# Editing a Minibinder Against a Brix Domain-Containing Protein

The target is a Brix domain-containing protein from Microsporidia.

Target sequence: MGFSNKLVITAKKPGKRTRQICMHIRRMLEPNVTAKLRDRNTTVKSYLDVADALELSHFVLVDARDIKIGTRPKGPTYVFNVVDYNPKYVKVGNEYYEEDPCITFTGESELKELFLSLSSRPKTFKRNLHFYFDGDLIHVRHYAILTKEEEDIKVGFHEIGPRITMRLVKKMDGFFS

Starting binder sequence: MKKLEEAKEEISEKYDVNDLDDVHELFNMAMDILFKKADEDSLNLAYWILKLVEKHRLEIEREEEEEEEE

In silico complex, binder last:
């Protein structure tokens, strides 16, 4: 059985924006996400000996400028520069976080495989994480899906936020190496 | 001209809503169309796809609730 849990941590001594982005990425990837353990440093190295026990498929490291996503055990690792960040978000009920988000795309990119791997393909569609490939920019959007059945089925979207725009700046063949 | 009804028929023939991989493909197709803000016929198709997927999901949820009550 493949691993599906993601470690999402900040670099050491993160600023407020970095902590916010990290928190939001965790919420986007809920429920299959692990935050920093209290007995560990905020380095990739400090988590290697527990990665199997935590069933970690990916490490996501957020620092002041970048979001780095490494696929276990041997890579690759992608480094994305955060080009724009709109912190506006809303709270939605906990029931929306009981399953992984449904991941969808607009445009074409070799990164589709990476982003698809961040979700275990939910059976119900409570949340959507959409990646818009706009040239070299990647716009990340997060929605709650509202479905109502009265006389007819109505489907609506409530943007949870935040809005992140990023650009791939580096691909490393190894795991953070 | 591609007609909305012809597109619906092609989708119904190609995709099985009982197959989770197909359901995810349908959802992606709908969201892609919505994000592109295509013409009115394409938007109608996107919402038709979303209703098809969500109707199936609601049926599954009802079946699960009935099993839990037993």
């Amino acid at each position: 059985m493949g691993f599906s849990n993601k470690l999402v941590i900040t670099a050491k001594k993160p600023g407020k924006r970095t902590r916010q982005i990290c928190m939001h990425i965790r919420r986007m990837l809920e429920p299959n996400v692990t935050a920093k353990l209290r007995d560990r440093n905020t380095t990739v190295k400090s988590y290697l000996d527990v990665a199997d026990a935590l069933e970690l498929s990916h490490f996501v490291l957020v620092d002041a400028r970048d979001i780095k996503i490494g696929t276990r055990p041997k890579g690759p690792t992608y480094v994305f520069n955060v080009v724009d960040y709109n912190p506006k978000y809303v709270k939605v009920g906990n029931e929306y976080y009981e399953e992984d988000p449904c991941i969808t795309f607009t445009g074409e990119s070799e990164l589709k495989e990476l982003f698809l791997s961040l979700s275990s393909r939910p059976k119900t569609f409570k949340r959507n994480l959409h990646f818009y490939f706009d040239g070299d920019l990647i716009h990340v959007r997060h929605y709650a899906i509202l479905t109502k059945e009265e006389e007819d089925i109505k489907v609506g979207f409530h943007e949870i936020g935040p809005r992140i725009t990023m650009r791939l700046v580096k691909k490393m063949d190894g795991f953070f190496s | 001209m591609k007609k909305l009804e012809e597109a619906k028929e092609e989708i119904s023939e190609k995709y099985d809503v009982n197959d989770l991989d197909d359901v995810h493909e349908l959802f992606n197709m709908a969201m892609d169309i919505l994000f592109k803000k295509a013409d009115e016929d394409s938007l109608n198709l996107a919402y038709w796809i979303l209703k098809l997927v969500e109707k199936h999901r609601l049926e599954i949820e009802r079946e699960e609730e009935e099993e839990e009550e037993e």

All structures and binding effects here are computed, and only experiments could confirm them.

## K36T

Had the binder carried K36T, would it be predicted to hold the target more firmly?

Result: No, about as firmly as before. Binder Lys36 rests against target Thr106, and the shorter, uncharged threonine does too, suggesting that the charge contributes little. The starting design remains the current lead.

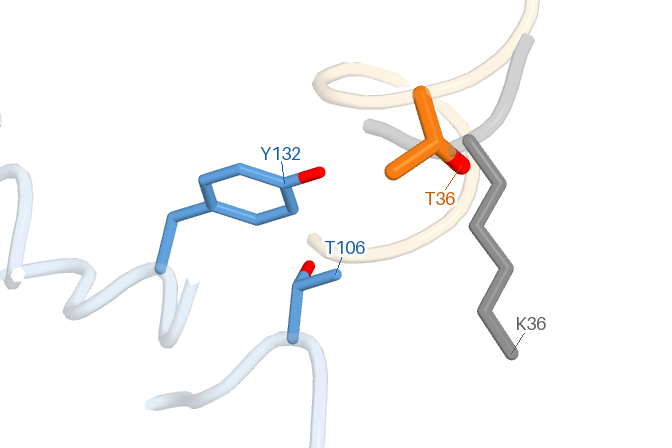
K36T near target Thr106 and Tyr132, with the old side chain gray, the new one orange and target residues blue. In every panel, a dashed line is a polar contact in that particular model; the text goes by what most predictions agree on, which may be fewer bonds.

## R57K

Does R57K cost us any binding?

Result: Yes, predicted binding falls. Binder Arg57 lies against target Thr124 and Phe125 and hydrogen-bonds to Thr147. The mutant cannot be placed reliably, but since lysine keeps the charge, arginine's reach or hydrogen bonding probably matters.

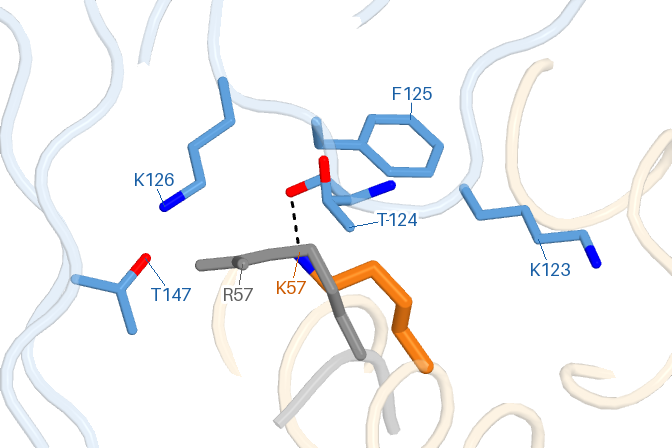
R57K beside target Thr124, Phe125, Lys126 and Thr147.

## V23T+F27D

Can you say whether V23T+F27D raises binding?

Result: It doesn't; it lowers predicted binding sharply. Binder Val23 touches target Phe125, while binder Phe27 fills a largely nonpolar patch including target Cys102, Phe125 and Ile145. No dependable complex emerges for the mutant. Burying aspartate's charge is a plausible penalty, though the edits cannot be separated.

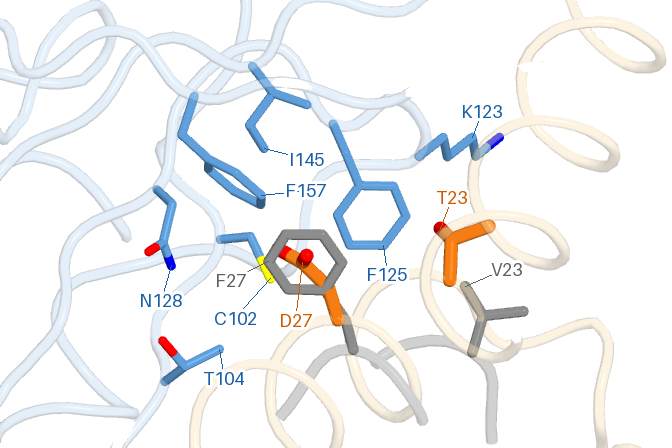
V23T+F27D laid onto the earlier design's pose, near target Cys102, Phe125, Asn128 and Ile145.

## D21A+D32G

Does D21A+D32G leave binding intact?

Result: No, it impairs modelled binding. The edits remove the side chains that form a salt bridge with target Arg121 and a hydrogen bond with target Thr106, and the binder's placement becomes uncertain. Either loss could matter, as could glycine's tendency to loosen a helix.

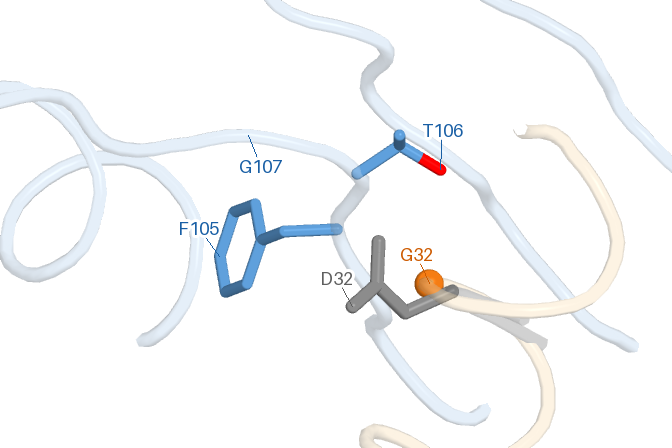
D32G beside target Phe105, Thr106 and Gly107.

## H24L

Could you say whether H24L is a favourable change?

Result: Neutral, by prediction. Binder His24, in helix 2, contacts target Arg121, Pro122 and Phe125 and hydrogen-bonds to the Pro122 backbone. Leucine keeps only Arg121 and Phe125. Wider contacts from binder Met31 may offset the loss.

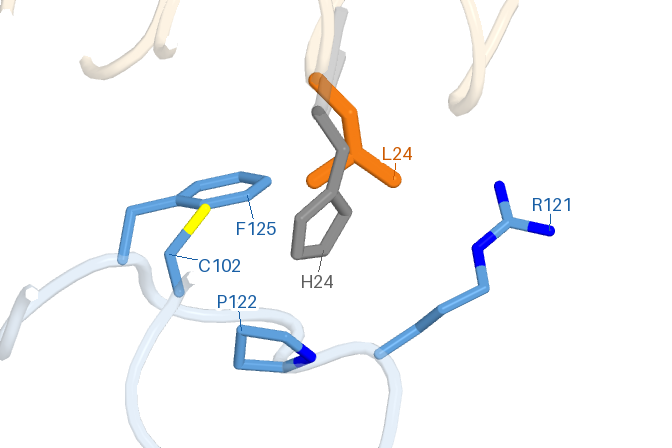
H24L among target Cys102, Arg121, Pro122 and Phe125.

## N28F+M31F+E54D

Claim: N28F+M31F+E54D binds better than the current lead. Agree or disagree?

Result: Disagree; it is predicted to bind far worse. Binder Asn28 hydrogen-bonds to the target's Phe105 backbone, binder Met31 touches target Thr104 and Phe157, and binder Glu54 hydrogen-bonds to target Thr147. The rings may crowd the strands, or aspartate may fall short, but without a trustworthy structure these remain guesses.

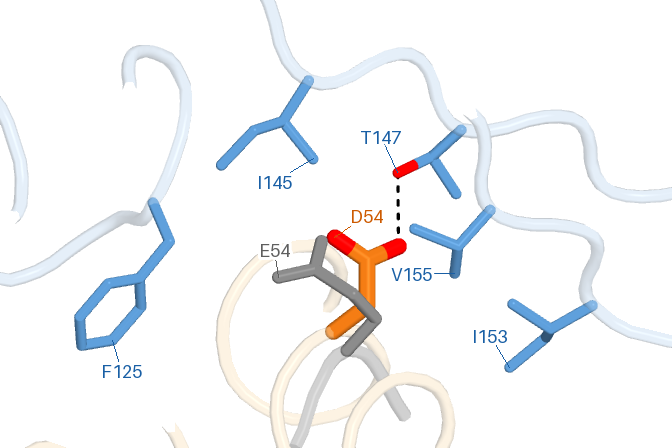
E54D near target Ile145, Thr147 and Val155.

## F27I+F35R+R57L

With F27I+F35R+R57L, would the binder hold on more firmly?

Result: No, much less firmly in the prediction. Binder Phe35 normally covers target Thr106, His130 and Tyr143. This mutant puts a charge there while removing the binder's Phe27 ring and Arg57 hydrogen bond. Its position on the target is unresolved, and no single edit can take the blame.

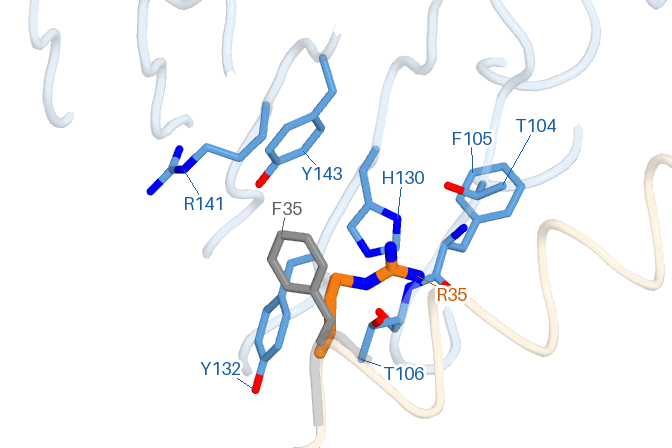
F35R laid onto the earlier design's pose, near target Thr106, His130, Arg141 and Tyr143.

## K51M+R57M

Does K51M+R57M cost us anything?

Result: Yes, computed binding weakens, with no clear bound arrangement. Methionine can replace neither binder Lys51's salt bridge to target Asp152 nor binder Arg57's hydrogen bond to target Thr147. Nonpolar length alone seems insufficient at one or both of these helix 3 positions.

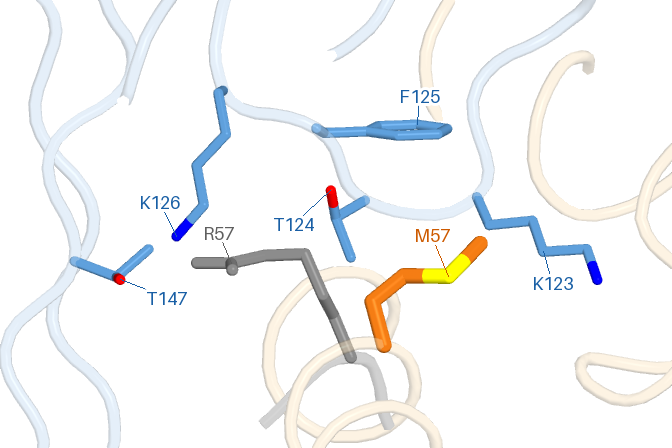
R57M beside target Thr124, Phe125, Lys126 and Thr147.

## D32V

Would you say D32V raises binding?

Result: It does, by prediction. Binder Asp32 hydrogen-bonds to target Thr106, whereas valine nestles against it. Nearby, binder Met31 gains target Asn128 and Ile145, and binder Leu34 reaches target Phe157, although some contacts elsewhere disappear. Valine may suit threonine's methyl group while avoiding the cost of stripping water from a charge. This mutant becomes the current lead.

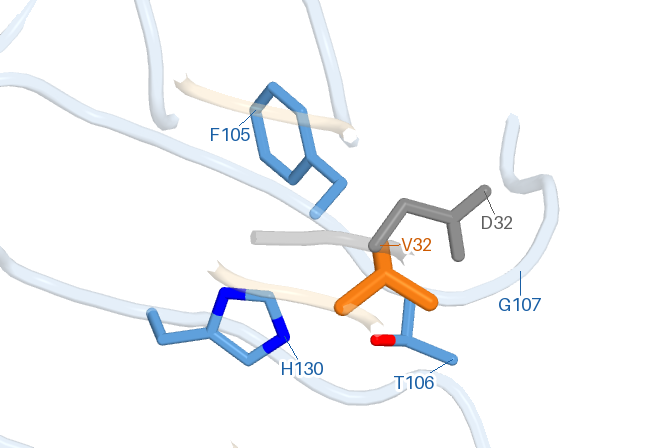
D32V beside target Phe105, Thr106 and His130.

## K55F+R57K+L58F

Does binding survive K55F+R57K+L58F intact?

Result: No, predicted binding is severely impaired. Binder Lys55 and Leu58 both lean on target Ile153, where two rings might not fit. The mutant's contacts cannot be trusted, however, and it includes R57K, which was harmful alone in the starting design.

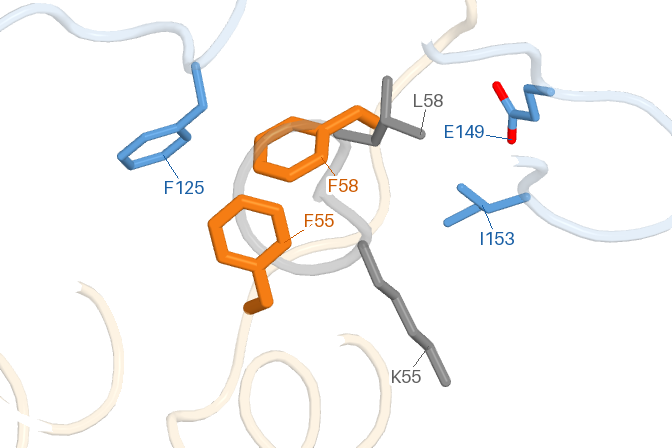
K55F and L58F laid onto the earlier design's pose, with target Phe125, Glu149 and Ile153.

## F27N+E54Q

May I ask whether F27N+E54Q is favourable?

Result: Yes, it is predicted to be favourable. Binder Asn27 gives up much of phenylalanine's packing but keeps target Phe125 and hydrogen-bonds to target Asn128. Binder Gln54 retains the hydrogen bond to target Thr147 and adds one to the Phe125 backbone.

Neutral amides can both donate and accept hydrogen bonds, so they may satisfy the polar groups in this patch without burying a charge. The credit belongs to the pair, which joins D32V in the current lead.

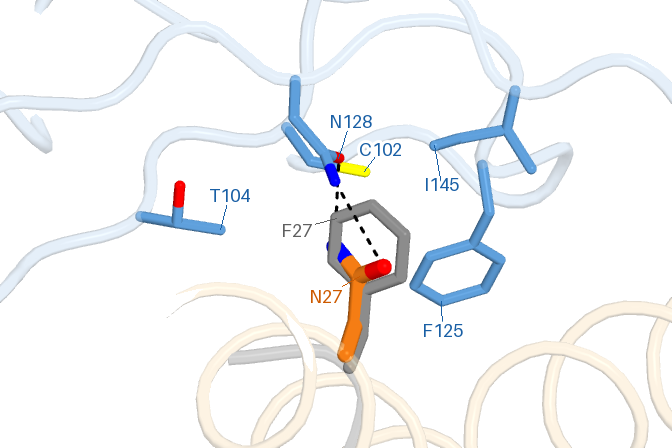
F27N among target Cys102, Phe125, Asn128 and Ile145.

## L58V

Claim: L58V improves on the current lead. Agree or disagree?

Result: Disagree; predicted binding is about equal. Valine touches target Glu149 and Ile153 just as binder Leu58 does, so the smaller side chain appears sufficient. The lead keeps leucine.

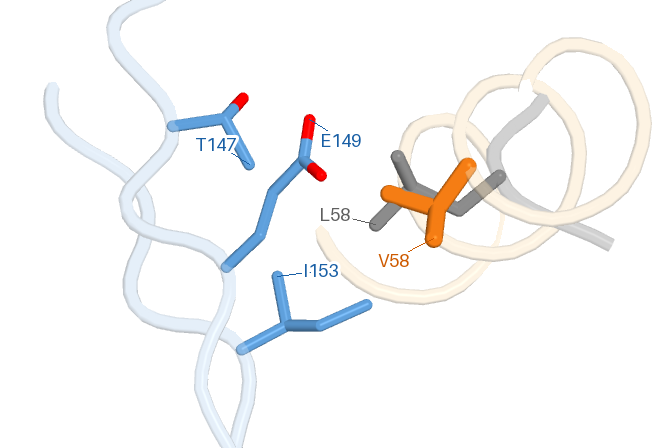
L58V near target Thr147, Glu149 and Ile153.

## D21E

Had the lead carried D21E, would its grip be firmer?

Result: No, the expected grip is about the same. Glutamate preserves binder Asp21's salt bridge with target Arg121, whose flexible side chain presumably accommodates the extra length.

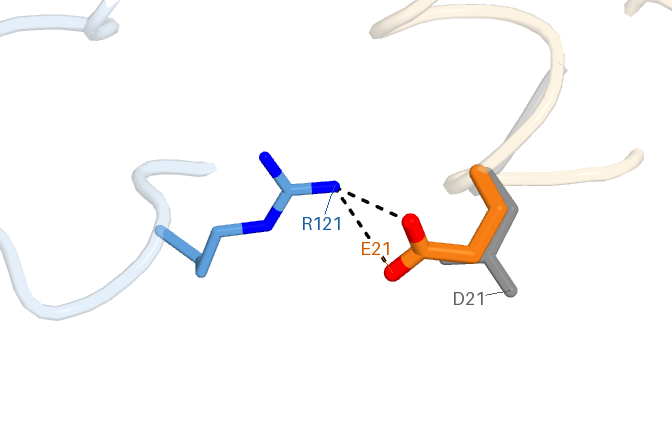
D21E beside target Arg121.

## Y47E

Does Y47E come at a cost to binding?

Result: No cost; modelled binding holds. Binder Tyr47, in helix 3, rests on target Phe157, whereas glutamate only grazes target Val155. A new salt bridge from binder Glu64 to target Lys123 may compensate, or the ring may contribute little. Tyrosine stays in the lead.

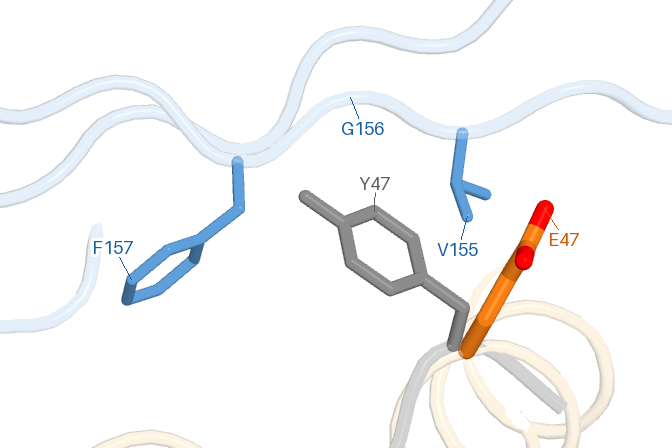
Y47E near target Val155, Gly156 and Phe157.

## L20Y+N28Q+F35M

Can you tell whether L20Y+N28Q+F35M raises binding?

Result: It does raise predicted binding. Binder Leu20 touches target Lys123 and Phe125; tyrosine lies along Arg121, Pro122 and Phe125, taking over the hydrogen bond to the Pro122 backbone from binder His24. Binder Gln28 keeps its predecessor's bond to the target's Phe105 backbone and adds packing there. Binder Met35 retains target His130 and Tyr132 and also reaches Tyr143 and Phe157.

Helix 2 seems to fit better at both ends, though no edit is isolated. All three enter the current lead.

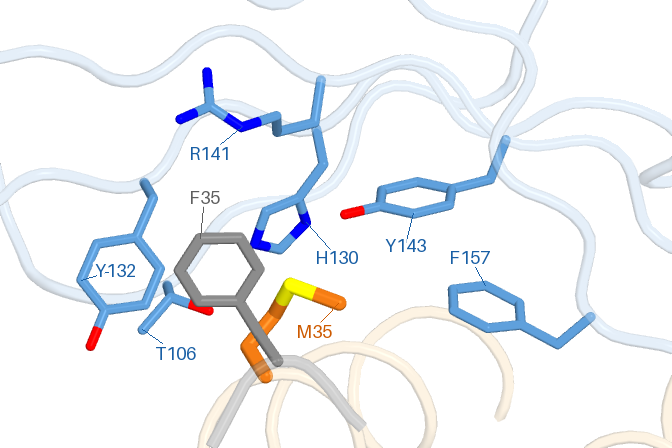
F35M among target His130, Tyr132, Tyr143 and Phe157.

## N27M+V32D

Does N27M+V32D leave binding unharmed?

Result: No, computed binding suffers. Binder Met27 touches target Cys102 and Phe125 but loses the hydrogen bond to Asn128. Binder Asp32 regains its bond to target Thr106, yet reverses an earlier improvement. Either edit could be responsible.

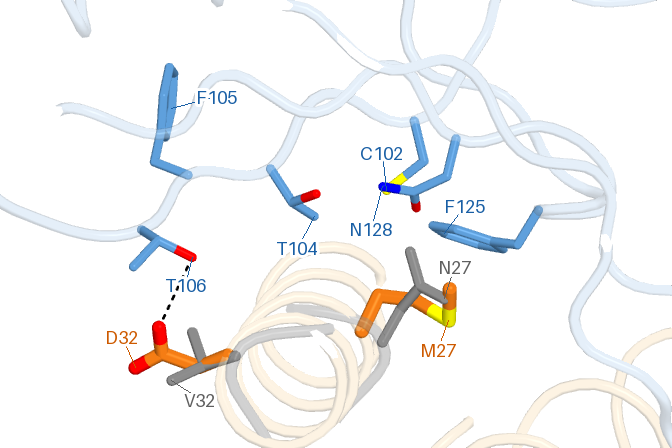
N27M+V32D near target Cys102, Thr106, Phe125 and Asn128.

## D21N

Would you call D21N a favourable change?

Result: It is predicted to be neither favourable nor harmful. The salt bridge to target Arg121 becomes a hydrogen bond, suggesting that a neutral polar partner suffices. The lead keeps Asp21.

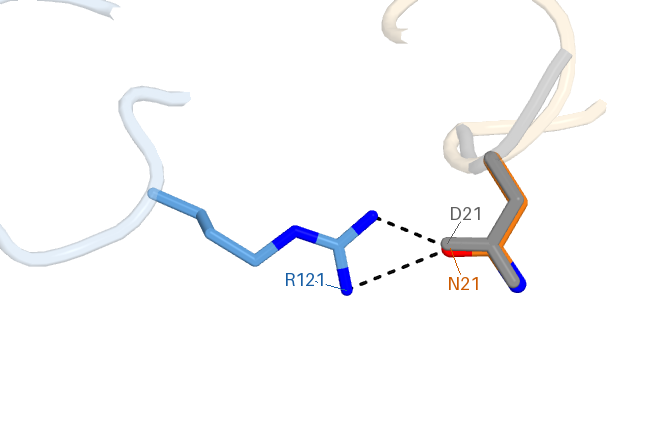
D21N beside target Arg121.

## N27M+Y47F+W48F

Claim: N27M+Y47F+W48F is a better binder than the current lead. Agree or disagree?

Result: Disagree; it is expected to bind worse. Binder Phe47 keeps tyrosine's contacts with target Val155, Gly156 and Phe157, and binder position 48 has no consistent contact either way. Binder Met27 packs more widely than asparagine but loses the hydrogen bond to target Asn128, while binder Gln54 loses its bond to the target's Phe125 backbone. Both mutants containing N27M fare worse, which points toward Asn27 without isolating it.

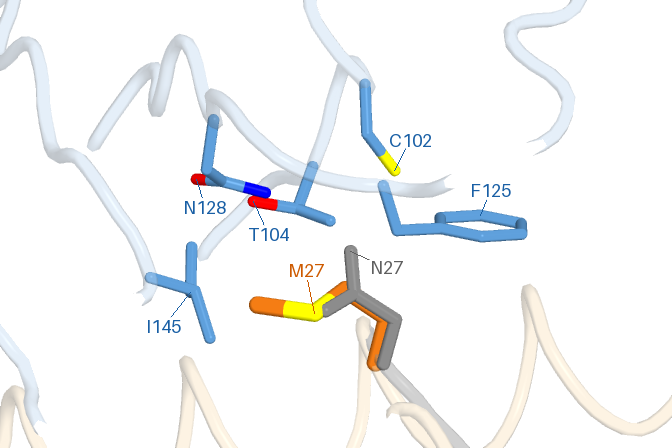
N27M among target Cys102, Phe125, Asn128 and Ile145.

## The final design

The best design carries L20Y+F27N+N28Q+D32V+F35M+E54Q. Its interface is modelled with confidence, and it is predicted to bind far better than the start.

Final sequence: MKKLEEAKEEISEKYDVNDYDDVHELNQMAMVILMKKADEDSLNLAYWILKLVQKHRLEIEREEEEEEEE

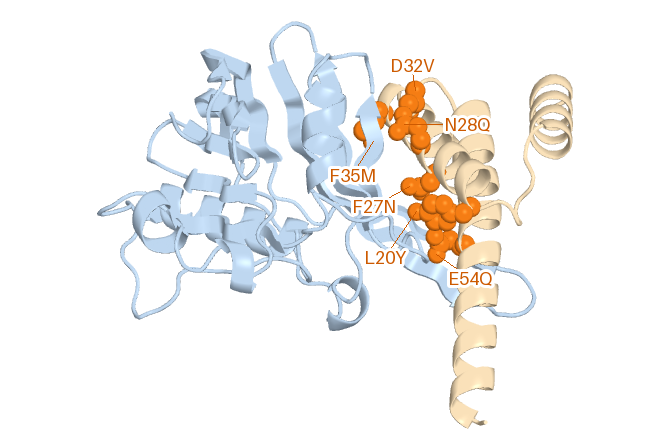
The final complex, with the target pale blue, the binder pale orange and side chains that differ from the start as orange spheres.

## What does this target want from a binder?

The predictions favour two helices lying across the target's strands and its Arg121 to Lys126 loop, combining nonpolar packing with neutral hydrogen bonds. Binder Asn27 pairs with target Asn128, binder Gln28 with the target's Phe105 backbone, and binder Gln54 with target Thr147 and the Phe125 backbone. Binder Tyr20 covers the loop, and flexible Met35 fits the aromatic cluster around target Tyr143. These choices all arrive in groups; only the small, nonpolar Val32 shows a predicted gain alone.

On the binder, the predictions also favour keeping Arg57, since every mutant replacing it fares worse. They tolerate several polar side chains at 21, leucine at 24, threonine at 36, glutamate at 47 and valine at 58. With the caution due to combined edits, they discourage aspartate, isoleucine or methionine at 27, glycine at 32, arginine at 35, aspartate at 54, and phenylalanine at 28, 31, 55 or 58.